Interviewer: A glutamate on a helix stands out at this site, where the antibody's first and third heavy-chain loops meet the target, a putative CheY-like response-regulator receiver from Bradyrhizobium.

The target sequence is: MAGPMRANDRARILIVEDDPLIGFDLAVELEHAGFAVVGVAPSVAKALTLFEQHGCDLAILDVNLGRETSAPIASMLAAAHVPFIGVTGYLVDQCPPEFSAVPLLSKPFQTTRLVAELRRQLSTQS

The starting antibody Fv is: VH: EVTLKESGPALVKPTQTLTLTCTFSGFSKTHPVRSFGWIRQPPGKALEWLANIIYRDNKKYNPSLKNRLTISKDTSKNQVVLTMTNMDPVDTATYYCARILHLSFSVWGQGTMVTVSS VL: DIQMTQSPSSLSASVGDRVTITCLASEDIYNLVAWYQQKPGKAPKLLIYAASSLQSGVPSRFSGSGSGTDYTLTISSLQPEDFATYYCQQGFKPPWTFGGGTKVEIK

How should I read the comparisons?

Designer: Every structure and outcome is computed, with nothing measured in a lab. Each design is compared with the parent sequence, the best so far. H: and L: mark heavy- and light-chain residues, and unprefixed residues belong to the target. Numbering is sequential along each chain, making that glutamate E52.

Interviewer: What do H:Y55K and L:L32V do?

Designer: Predicted affinity decreases sharply. In the parent, H:Y55 lies against F51, G55, A80 and V82 and hydrogen-bonds to the C56 backbone, while L:L32 touches P72. Lysine probably suits that largely nonpolar patch poorly, but this design cannot be placed reliably on the target.

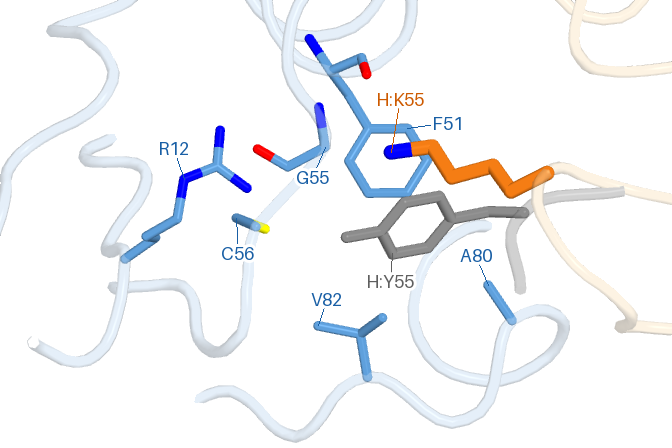
H:Y55K is overlaid on the parent's pose near F51, C56 and V82, with the old side chain gray, the new orange and target residues blue. Each close-up shows one of several predicted models, with close polar atoms joined by dashes; only those that persist from model to model count as bonds in the text.

Interviewer: How about H:L103I with L:Y30W?

Designer: That design scores far below the parent. H:L103 normally rests on the helix residues L48 and M76, and L:Y30 on A71 and P72. Different branching or a larger ring might spoil the fit, though no dependable structure shows it.

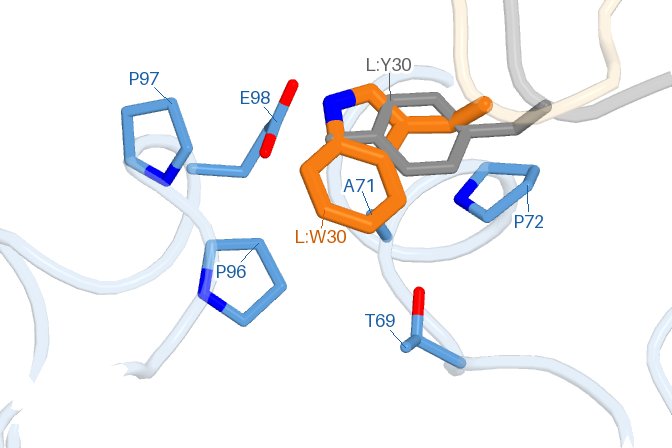
L:Y30W is shown with A71, P72 and P96.

Interviewer: And H:V33N with H:R56H?

Designer: The pair is expected to hurt badly. The parent's H:V33 touches E52, and H:R56 forms a salt bridge with D57 in a target loop. The new contacts are uncertain, but a shorter, mostly neutral histidine is unlikely to keep that bridge.

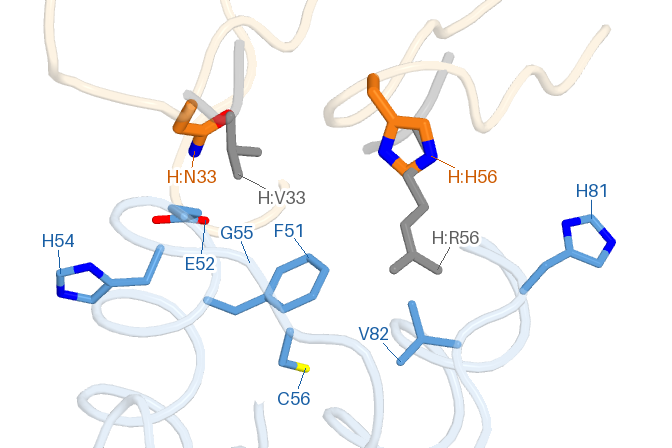
H:R56H and H:V33N are overlaid on the parent's pose near F51, E52 and C56.

Interviewer: What if H:R56H comes with H:N58D?

Designer: This is computed to be strongly unfavorable, with no clear binding arrangement. Besides risking the salt bridge, it replaces an amide that hydrogen-bonds to H81 and the A80 backbone. Aspartate's side chain cannot donate a hydrogen bond, which may matter here.

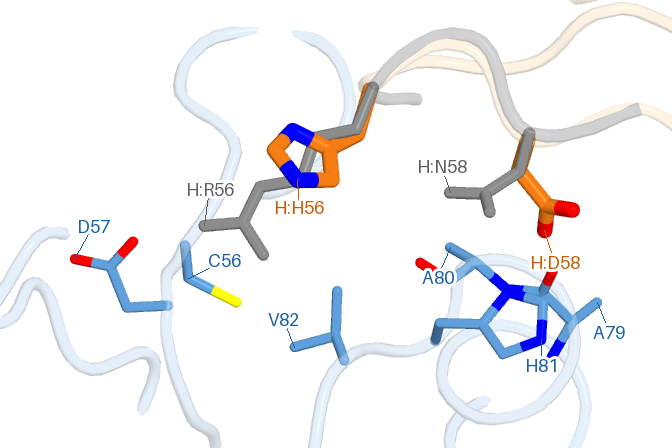
H:N58D and H:R56H are placed on the parent's pose beside D57, A80 and H81.

Interviewer: Where do H:Y55W and H:K60V land?

Designer: Far below the parent. Tryptophan stays aromatic but is bulkier and lacks the hydroxyl suited to the C56 backbone. Valine may fall short of A79, which H:K60 touches. Both are inferences, since the complex is unresolved.

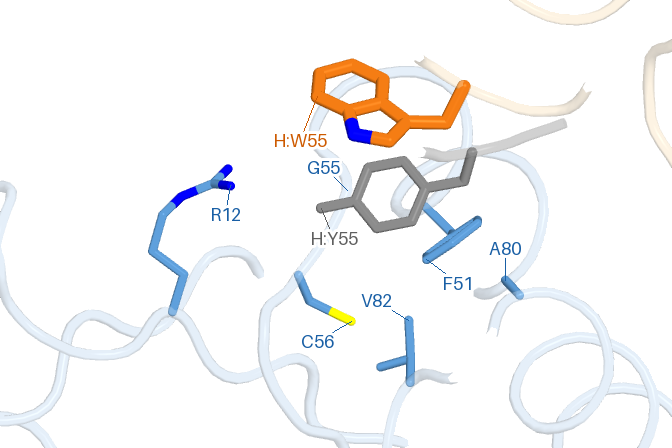
H:Y55W is overlaid on the parent's pose among F51, C56 and A80.

Interviewer: What about L:Y30F and L:L32D?

Designer: Together they are predicted to be very harmful. Both original residues lean on P72. Phenylalanine only drops a hydroxyl, whereas aspartate brings charge toward a nonpolar ring. I suspect the charge, but have no trustworthy geometry to check.

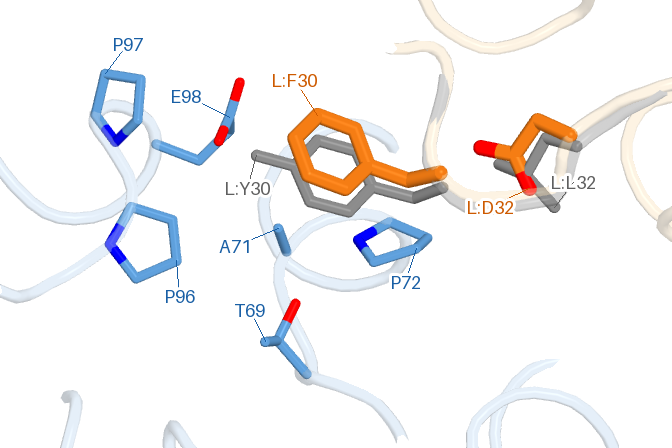
L:Y30F and L:L32D are set on the parent's pose near A71 and P72.

Interviewer: How does H:Y55N fare with L:F92I?

Designer: Predicted affinity decreases steeply, and the placement is uncertain. L:F92 ordinarily covers P72, S75 and E98, with a backbone hydrogen bond to S75. Removing its ring and that of H:Y55 plausibly thins the packing of both chains.

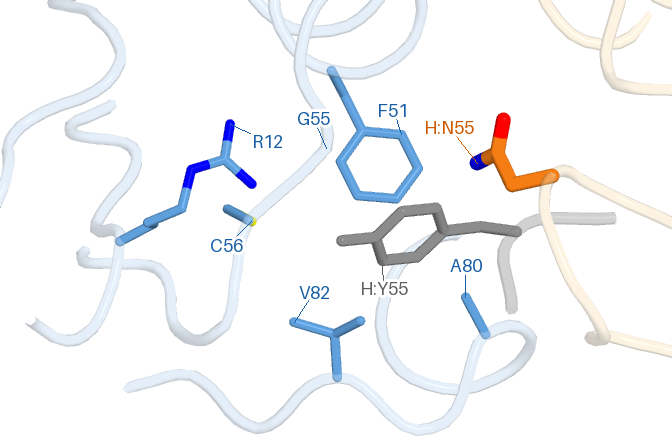
H:Y55N is laid onto the parent's pose near F51, C56 and V82.

Interviewer: And H:L101N with L:L32Y?

Designer: This design scores far lower than the parent. Asparagine replaces a leucine lying against E52, and tyrosine adds bulk where L:L32 meets P72. Crowding is possible, but with no reliable complex, this pair alone cannot show which change is responsible.

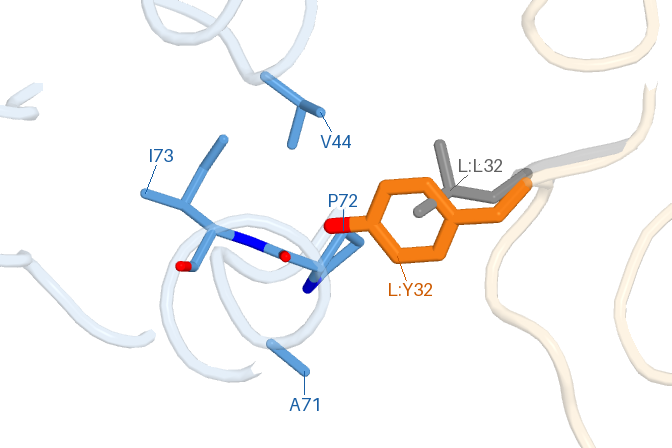
L:L32Y is overlaid on the parent's pose beside V44, A71 and P72.

Interviewer: What happens with H:R56S and H:L101V?

Designer: They are expected to hurt greatly. Serine cannot form the salt bridge to D57, and valine has less reach toward E52 than leucine. Where the new side chains would settle is unclear.

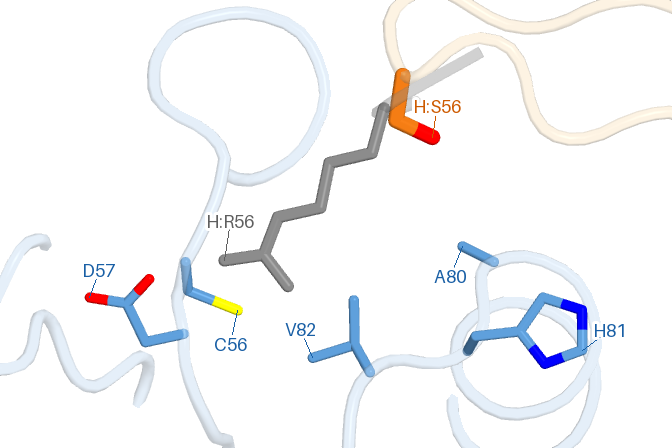
H:R56S is shown with C56, D57 and H81.

Interviewer: Suppose we take L:Y30I and L:F92I?

Designer: The result is computed to be highly unfavorable, without a credible docked structure. Both parent rings lie against P72. Aromatic faces pack well on proline, and isoleucine may be a poor substitute.

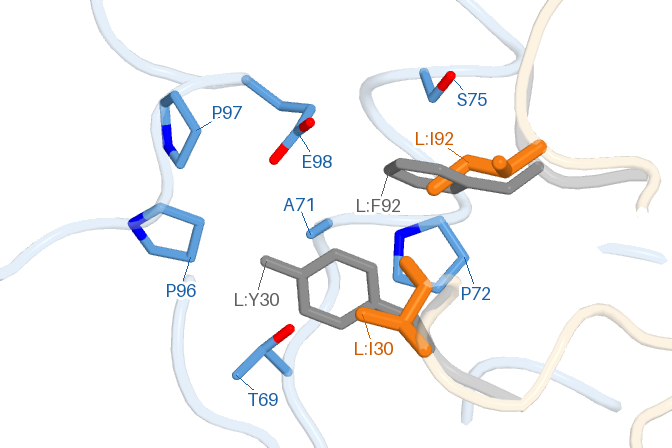
L:Y30I and L:F92I are placed on the parent's pose around P72, S75 and E98.

Interviewer: What of H:V33K with L:K93F?

Designer: That is predicted to be very harmful, so the starting sequence remains the parent. H:V33 sits against E52, while L:K93 only grazes S75 and E98. Lysine near E52 sounds attractive, but it may not fit, and no dependable model shows the charges pairing.

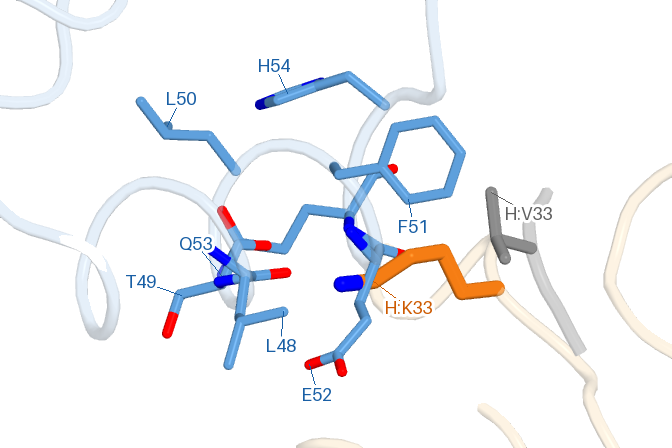
H:V33K is overlaid on the parent's pose near F51, E52 and Q53.

Interviewer: How do H:P32K and H:L101N do?

Designer: Predicted affinity increases greatly, and this becomes the parent sequence. Where proline simply rests on Q53, H:K32 makes backbone-to-backbone hydrogen bonds with E52 and Q53 and touches H54. H:N101 trades leucine's packing for a hydrogen bond to E52. The unchanged H:V33 also gains contact with F51 and a backbone bond to E52.

Removing proline frees a backbone NH and may let the loop settle. That seems likelier than a benefit from lysine's charge, which sits near the positive R12. Neither change is isolated, though the earlier loss with H:L101N now points more toward L:L32Y.

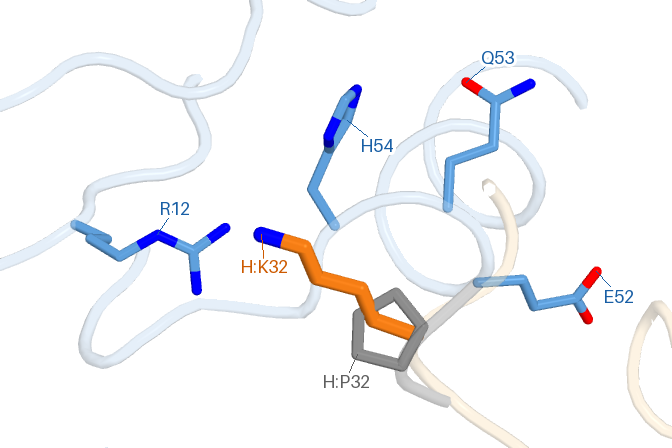
H:P32K is shown with R12, E52, Q53 and H54.

Interviewer: From that parent, what do H:V33I and H:Y55S give?

Designer: A large decrease in predicted affinity, with no convincing placement. Serine gives up the ring spanning F51, A80 and V82 and probably cannot reach the C56 backbone. Isoleucine might also crowd the spot where H:V33 meets F51 and E52.

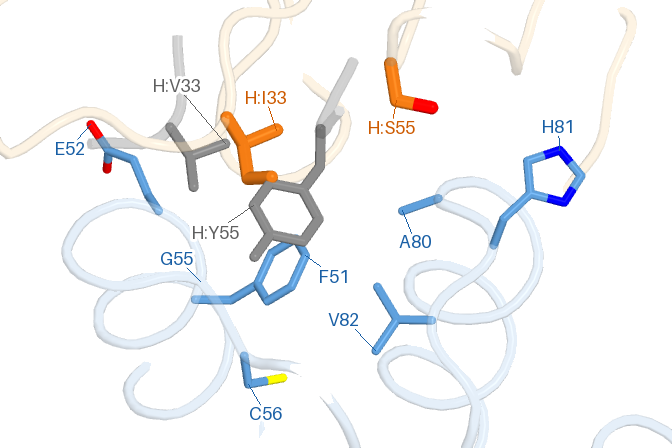
H:Y55S and H:V33I appear with F51, E52, C56 and V82.

Interviewer: And H:N58F with L:Y30W?

Designer: The design scores far below the parent. H:F58 touches A79, A80 and H81 but loses asparagine's hydrogen bond to the A80 backbone. L:W30 keeps A71 and P72 and adds T69 and P96. Elsewhere, H:K60 leaves A79, H:L103 leaves L48, and H:H102 loses a hydrogen bond to T49. The larger rings may gain local contact by shifting the rest of the interface.

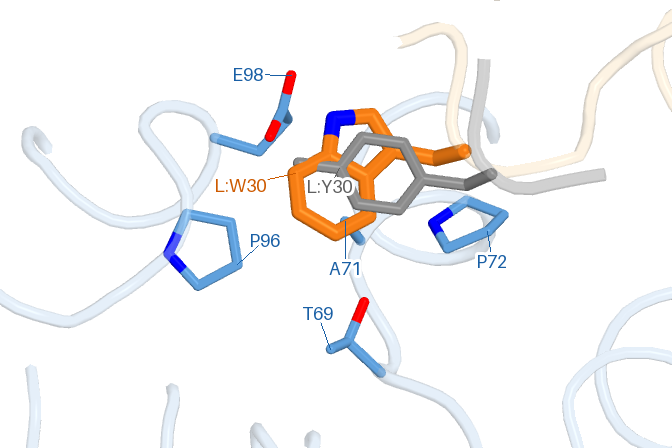
L:Y30W appears with T69, A71, P72 and P96.

Interviewer: What about H:H31M with L:L32M?

Designer: The pair is predicted to be helpful, and both changes are kept. H:M31 retains histidine's contact with E52 and adds Q53, while L:M32 rests on P72 as leucine does. New contacts also join H:K32 to Q53, L:Y30 to P96 and L:P94 to A79. Flexible methionines may ease the fit, but their contributions cannot be separated.

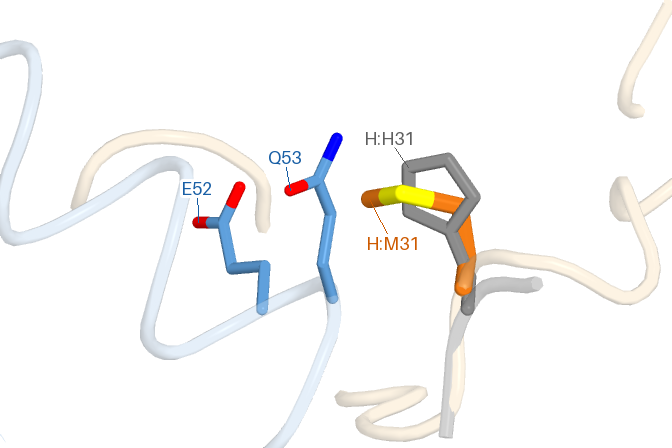
H:H31M is shown beside E52 and Q53.

Interviewer: Which design is best overall?

Designer: The one carrying H:H31M, H:P32K, H:L101N and L:L32M, which scores far above the start and has a confidently predicted interface.

Its sequence is: VH: EVTLKESGPALVKPTQTLTLTCTFSGFSKTMKVRSFGWIRQPPGKALEWLANIIYRDNKKYNPSLKNRLTISKDTSKNQVVLTMTNMDPVDTATYYCARINHLSFSVWGQGTMVTVSS VL: DIQMTQSPSSLSASVGDRVTITCLASEDIYNMVAWYQQKPGKAPKLLIYAASSLQSGVPSRFSGSGSGTDYTLTISSLQPEDFATYYCQQGFKPPWTFGGGTKVEIK

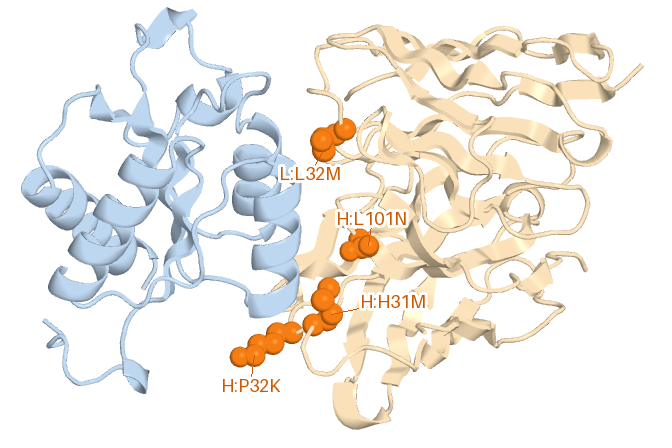
The whole final complex is shown with the target pale blue, the binder pale orange and side chains differing from the start as orange spheres.

Interviewer: So what does this target want from a binder?

Designer: Around E52 and Q53, the predictions favor backbone hydrogen bonds from H:K32 and H:V33, with a small amide at H:N101 and flexible packing from H:M31. The target's loops and adjoining helix end suit a ring and hydroxyl at H:Y55, a positive H:R56 for D57, and an amide at H:N58 for A80 and H81. H:H102 bonds to T49, and nonpolar H:L103 covers L48 and M76. Around P72, they favor aromatic L:Y30 and L:F92 with a flexible, nonpolar L:M32.

They argue against keeping H:P32, replacing H:V33, H:Y55, H:R56 or H:N58, altering those light-chain rings, or putting valine, aspartate or tyrosine in place of L:M32. Because every change comes paired with another, each preference remains an inference.